User: This site on thiopurine S-methyltransferase from Dimorphilus gyrociliatus mixes aromatic side chains, exposed backbone and charges of both signs. How can a 78-residue helical minibinder cover the greasy parts while satisfying the polar ones?

Target: MTSTRKETLKDDMSLSYWTERWENGKTGWHRNDINPGLVDNVEKLLNGRSQVKIFFPLCGKSMDMKWMYDQGHTIIGVEGFSKAIEEFFKENDLEYTKEGSVYSTNDKRLIIHNRDLYDCNVELLGKVDAIWDRGSFVAINYSDRPKYISLMQSFCTRETRYLLNTLVYDTSLFSGPPLCATKDDINNLVSSWATIEKVYETDELNDRWRAIGLKSFIREVFLIIPN

Starting binder: MSFYDALLAMLEESPGLFAKWLRRFAEAMEEVRDLRERLEDSGGDPELQLELYRKEAWMEWFFDEHEDYFEVVLERLQ

Predicted complex (target, then binder):
């Protein structure tokens, strides 16, 4: 019945819907925005050091890398999607060389490895002074969390500072994705080799989360400090 | 080329964790279409409505969290 076409709210989450969402984001938010959890806690990540080697797992095109690079730090990224790496360098006007799967600036201070994170090891990346984990841990299935944390631990020294982003919500109402991780969940994963401190939280509740009954949808950041 | 076809093409180029998430997103697009049809056929079944809201919520979250990757996807459709 063609005359019954009412305004079809979010008609299929179609290409036009997502294109509009993208166009709205492109004009305002993502281009120069640095993650507030990083900005607010960069001093805890640096821990009194002036220039550090910072690891970004599943780094995408994150402007957080450019922001830290411009401050004189050494950046190690891992990203499986080569097109995202190429666009990162292009959009930031960074000259680079590519040797096999490794993209690096001429000064060797920003290095992105085009490979799966689980194919990385200490021989490839070396030990790191800092880790900014956003969009990486939250992508890991519950059963894979011990394996992921073991890999991340392998890059750490006792001087490493590791900022980990997590999400917390009522799991009786929503089972993910994205997956929930409480302070107790994180502590259970790392307590054999580190202590943790919650350093940031923000409630990202919106009308869509309210519609499924959630009362909060919290991003938390933990500082993981190896023993 | 549809948005779904563009997503599938990029999945073939990119192994790893992002490809798994992007596949889930593409699957969710089809599931939302199916749920909307079933919801209409049922005359507004509340259980189907709640299921639809859950999928829509995480798809919006996923898009917002991964805008940099979606930038690449959308540019390939141009």
């Amino acid at each position: 019945m063609t005359s019954t076409r009412k305004e079809t709210l979010k008609d299929d989450m179609s290409l036009s819907y997502w294109t509009e969402r993208w166009e709205n984001g492109k004009t305002g938010w993502h281009r120069n925005d640095i993650n507030p959890g990083l900005v607010d806690n960069v001093e805890k990540l640096l821990n009194g050091r002036s220039q550090v080697k910072i690891f970004f797992p599943l780094c995408g095109k994150s402007m957080d890398m450019k922001w830290m690079y411009d401050q004189g730090h050494t950046i190690i990224g891992v990203e499986g999607f080569s097109k995202a790496i190429e666009e990162f360098f292009k959009e930031n006007d960074l000259e680079y060389t590519k040797e096999g799967s490794v993209y690096s600036t001429n000064d060797k201070r920003l290095i992105i490895h085009n490979r799966d994170l689980y194919d990385c090891n200490v021989e490839l990346l070396g030990k790191v002074d800092a880790i900014w984990d956003r969009g990486s841990f939250v992508a890991i299935n519950y059963s894979d969390r011990p394996k992921y944390i073991s890999l991340m631990q392998s890059f750490c020294t006792r001087e490493t500072r590791y900022l980990l982003n997590t999400l917390v919500y009522d799991t009786s109402l929503f089972s993910g994705p994205p997956l929930c991780a409480t302070k107790d969940d994180i502590n259970n994963l790392v307590s054999s080799w580190a202590t943790i401190e919650k350093v940031y939280e923000t409630d990202e509740l919106n009308d869509r989360w309210r519609a499924i009954g959630l009362k909060s949808f919290i991003r938390e950041v933990f500082l993981i400090i190896p023993n | 080329m549809s948005f779904y076809d563009a997503l599938l093409a990029m999945l073939e180029e990119s192994p790893g964790l992002f490809a798994k998430w992007l596949r889930r997103f593409a699957e969710a697009m089809e599931e939302v279409r199916d749920l909307r049809e079933r919801l209409e056929d049922s005359g507004g079944d509340p259980e189907l409505q709640l299921e639809l809201y859950r999928k829509e919520a995480w798809m919006e979250w996923f898009f917002d969290e991964h805008e940099d990757y979606f930038e690449v996807v959308l540019e390939r459709l141009q």

Expert: Substitutions in the binder offer clues, with each variant compared against the reference, the best design so far. All structures and binding effects here are computed, not measured.

User: Binder F25 touches target W18, and binder D64 pairs with target R21. Is the F25L/D64E variant predicted to bind worse than the start?

Expert: Yes, worse. L25 has no stable contact, and the longer E64 pairs with target R208 instead. Either the lost packing or the diverted charge could be responsible.

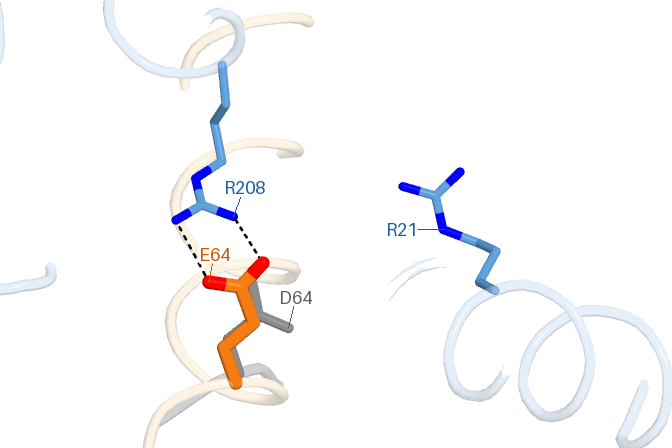
Binder D64E is shown with the old side chain gray, the new one orange, and target R21 and R208 blue. Only one of the repeated predictions is pictured each time, with dashes for its possible hydrogen bonds; the description keeps to bonds found in a majority of the models.

User: Binder F3 touches target L15, W61 sits among target L167, P178, W209 and F217, and F63 meets target W18, R21 and W22. Is predicted binding impaired by F3M/W61I/F63L?

Expert: Yes, severely. No reliable bound arrangement emerges. Removing these aromatics together probably sacrifices too much nonpolar packing.

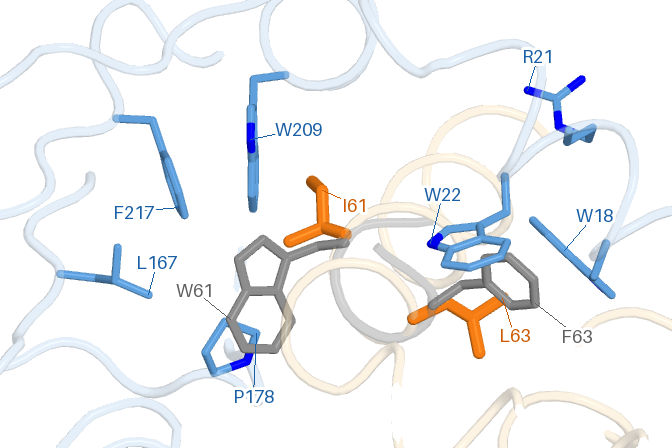
Binder W61I and F63L appear with target W18, W22, W209 and F217.

User: Binder W21 hydrogen-bonds to target A139's backbone, while E60 engages target Y17, W18, R21 and R208. Does W21M/E60D improve modelled binding?

Expert: Yes, and it becomes the reference. M21 nestles against target L58 and A139, while D60 keeps the Y17 hydrogen bond and both arginine salt bridges. Flexible methionine, the shorter acid, or both may fit better.

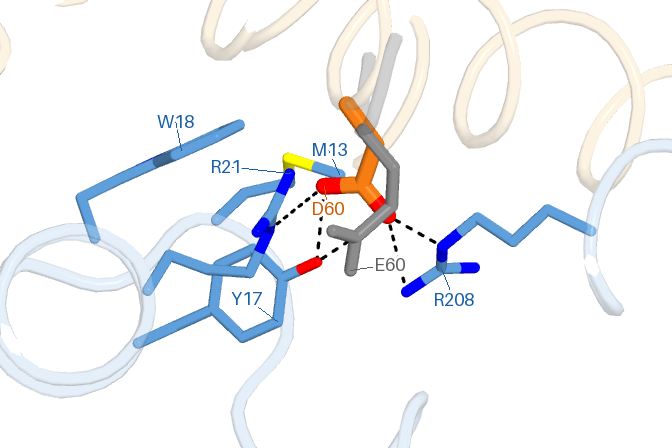
Binder E60D appears with target Y17, R21 and R208.

User: Binder P15 touches target G80, W58 covers target P177 and P178, and E75 faces target E87 and E91. Is the binder expected to be worse after P15N/W58Q/E75K?

Expert: No, better, and all three carry forward. N15 hydrogen-bonds to target backbone at G80 and D116, and Q58 at G176 and P177. K75 turns likely repulsion into salt bridges with both glutamates. Any of these could contribute.

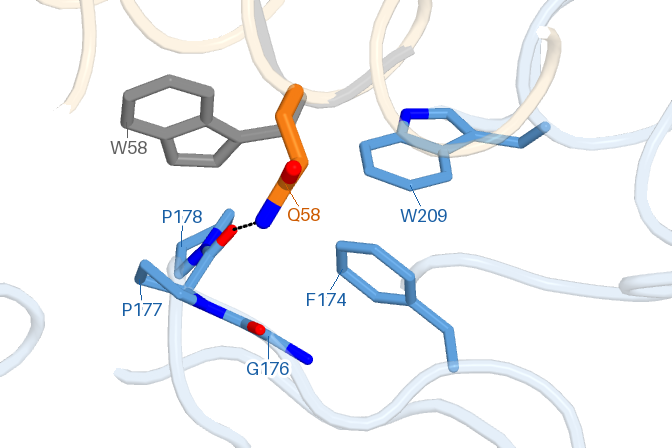
Binder W58Q appears with target F174, G176 and P177.

User: Binder R33 has no lasting partner, while Q58 bonds to that backbone and touches target F174. Which way does predicted affinity move with R33E/Q58F?

Expert: It stays about level, so the reference stands. E33 reaches target L9, and F58 rests on target P177. New packing may offset the lost hydrogen bonds.

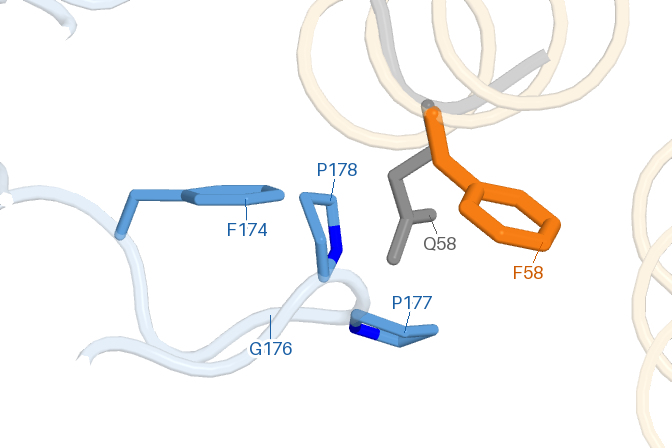
Binder Q58F appears with target F174, G176 and P177.

User: Binder N15 contacts target G80, R115 and D116, Y53 touches target A211, and R76 lies near target K83. Is N15P/Y53N/R76S computed to bind worse than the reference?

Expert: Yes, worse. N53 still touches A211 and S76 grazes K83, but P15 loses its hold. Proline lacks asparagine's hydrogen-bond donors, which may contribute.

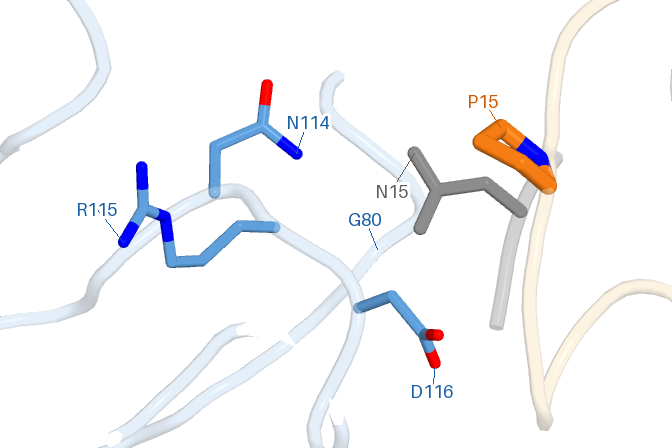
Binder N15P appears with target G80, R115 and D116.

User: Binder M29 brushes target W18, while E71 touches target W22 and pairs with target K61. Does M29I/E71T impair predicted binding?

Expert: Yes, it does. I29 meets target M13, and T71 keeps W22 but only hydrogen-bonds to K61. Losing the salt bridge may outweigh relief from nearby target acids.

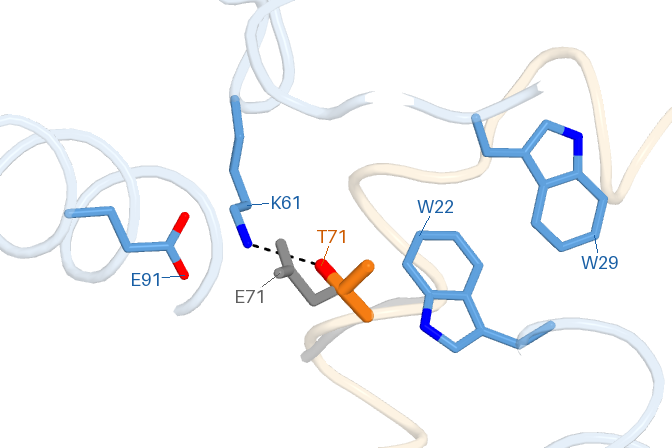
Binder E71T appears with target W22 and K61.

User: Binder W61's pocket includes target V138, and D68 hydrogen-bonds to target backbone at K61 and S62. Is W61F/D68K a predicted improvement?

Expert: No, a regression. The smaller F61 misses V138, and K68 lies against target R31 and K61 without those bonds. Both losses plausibly matter.

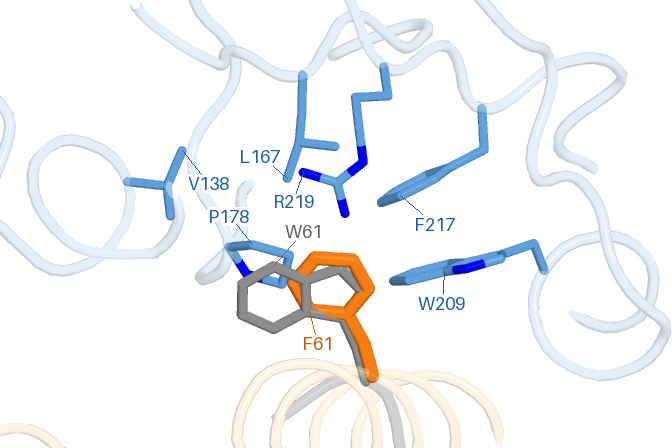
Binder W61F appears with target V138, L167, P178, W209 and F217.

User: Binder M10 touches target F81, D68 holds that same backbone, and F70 has no regular partner. Is the modelled binder worse after M10L/D68G/F70W?

Expert: Yes, it is. L10 keeps F81, W70 finds no partner, and G68 scarcely reaches target K61. Glycine removes the bonding side chain and may also loosen the helix.

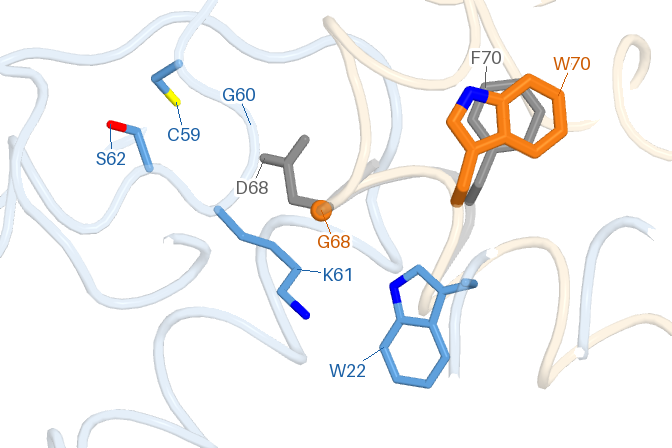
Binder D68G and F70W appear with target W22, K61 and S62.

User: Binder Q58 bonds to target G176 and P177, and V72 sits against target F81 and E87. Where does computed affinity go with Q58I/V72H?

Expert: Sharply downward. I58 touches target F174 and P177 without hydrogen bonds, while H72 bonds to E87. The earlier F58 variant tolerates losing those bonds, so the contacts don't readily explain so large a drop.

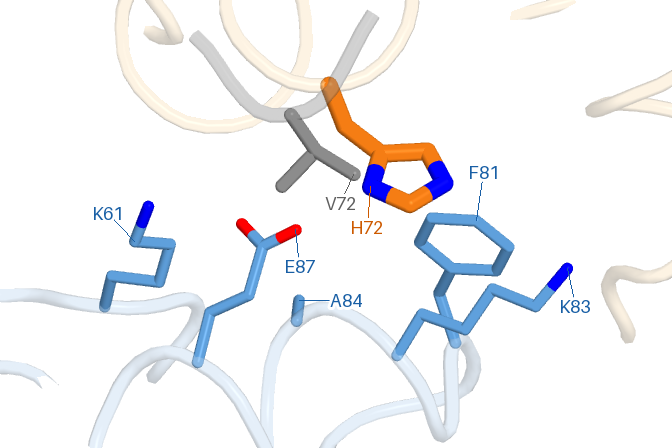
Binder V72H appears with target F81, K83 and E87.

User: Binder F63 lies across target W18, R21 and W22, and L74 also touches W22. Is F63P/L74M predicted to bind worse?

Expert: Yes, worse. P63 only skims W18, and M74 shifts to target W18 and T19. Proline gives up aromatic packing and probably distorts the binder's third helix.

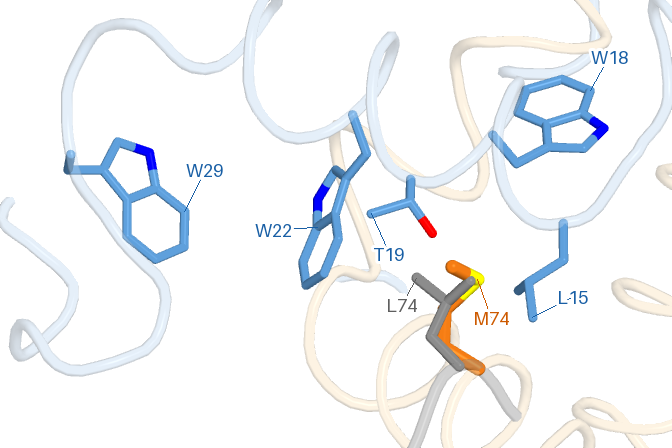
Binder L74M appears with target W18, T19 and W22.

User: Binder Y69 hydrogen-bonds to target G60 and E79, while V72 touches target F81 and E87. Is modelled binding impaired by Y69H/V72N?

Expert: No, it's preserved, and the reference stays. H69 keeps the E79 bond, and N72 touches F81 while bonding to E87, perhaps offsetting the lost G60 bond.

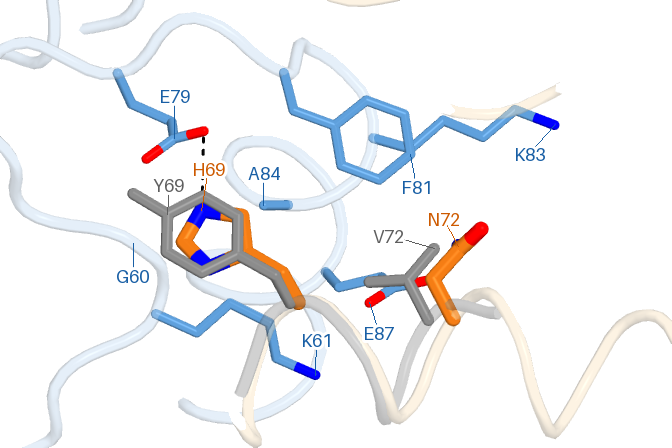
Binder Y69H and V72N appear with target G60, E79, F81 and E87.

User: Binder F25 touches target W18, D60 links target Y17, R21 and R208, and K75 pairs with target E87 and E91. Does F25M/D60Q/K75R improve predicted binding?

Expert: No, it's a step back. M25 disengages, neutral Q60 merely rests on R208, and R75 pairs only with E87. Reduced charge pairing and packing are both plausible causes.

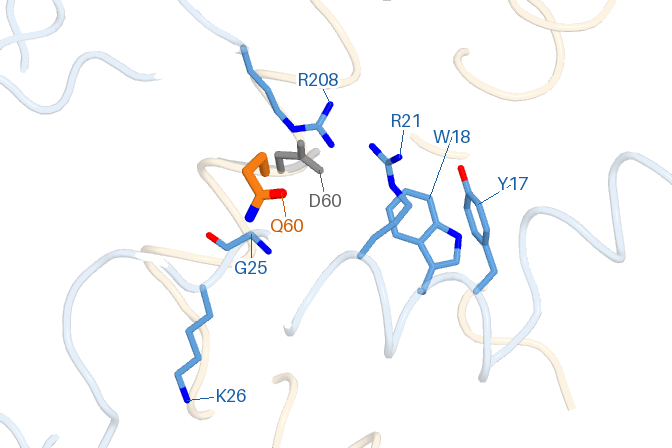
Binder D60Q appears with target Y17, R21 and R208.

User: Binder K20 lacks a stable contact, and Y69 meets target G60, E79 and F81. Should we expect a worse binder after K20R/Y69H?

Expert: No, it is predicted to bind better and becomes the reference. R20 forms a salt bridge with target D116, while H69 retains those neighbors. Y69H also occurs in a neutral variant, which hints at R20 without isolating it.

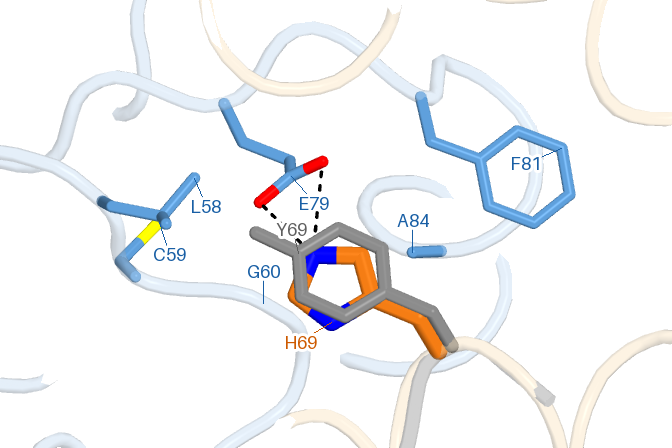
Binder Y69H appears with target G60, E79 and F81.

User: Binder G16 grazes target D116, E71 pairs with target K61, and L74 touches target T19 and W22. Which way does predicted affinity move with G16V/E71F/L74F?

Expert: Steeply downward. V16 meets target G80 and D116, and both phenylalanines touch W22, but the K61 salt bridge and backbone bonds to target G80 and S82 disappear. Added bulk may displace these polar contacts.

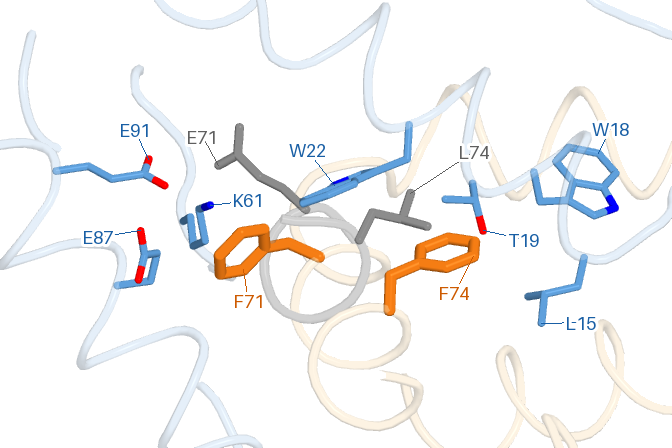
Binder E71F and L74F appear with target W18, W22, K61 and E87.

User: Binder R36 pairs with target D12, E71 pairs with target K61, and L74 rests on target T19 and W22. Is R36L/E71M/L74V computed to bind worse than the reference?

Expert: Yes, worse. L36 touches target L9, M71 meets target W22 and W29, and V74 hardly reaches its neighbors. The new nonpolar contacts apparently cannot repay the lost salt bridges and packing.

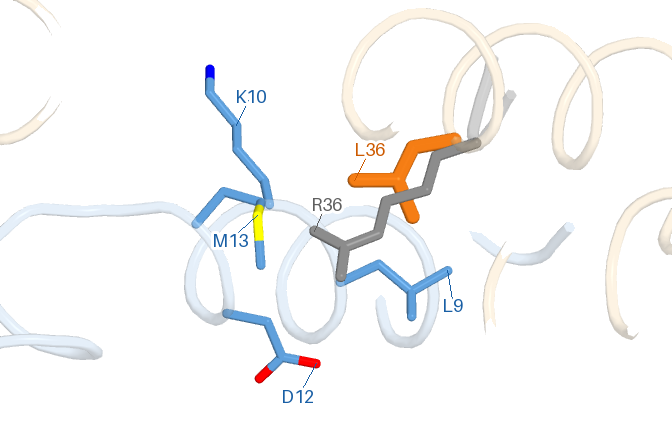
Binder R36L appears with target L9 and D12.

User: Which design comes out best?

Expert: The one carrying P15N, K20R, W21M, W58Q, E60D, Y69H and E75K. It is predicted to bind far better than the start, with a confidently modelled interface.

Final binder: MSFYDALLAMLEESNGLFARMLRRFAEAMEEVRDLRERLEDSGGDPELQLELYRKEAQMDWFFDEHEDHFEVVLKRLQ

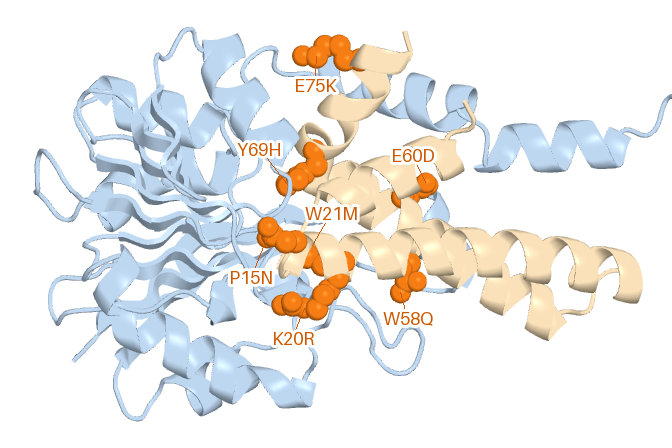
The final complex shows the target in pale blue and the binder in pale orange, with side chains changed from the start as orange spheres.

User: What does this target want from a binder?

Expert: Since the substitutions come in groups, individual preferences are inferences. The predictions favor an interface carried mainly by the binder's third helix, with W61 filling the pocket around target W209 and F63 against target W18 and W22, supported by binder F25 and L74.

They also favor matched charges: binder D60 between target R21 and R208, E71 at target K61, K75 at target E87 and E91, and arginines at binder 20 and 36 facing target D116 and D12. Binder N15 and D68 suit exposed target backbone. Binder position 58 accommodates glutamine or phenylalanine, and 69 tyrosine or histidine.

The predictions disfavor variants that shrink the aromatic anchors, trade salt bridges for greasy contacts, or put proline at binder 15 or 63 or glycine at 68.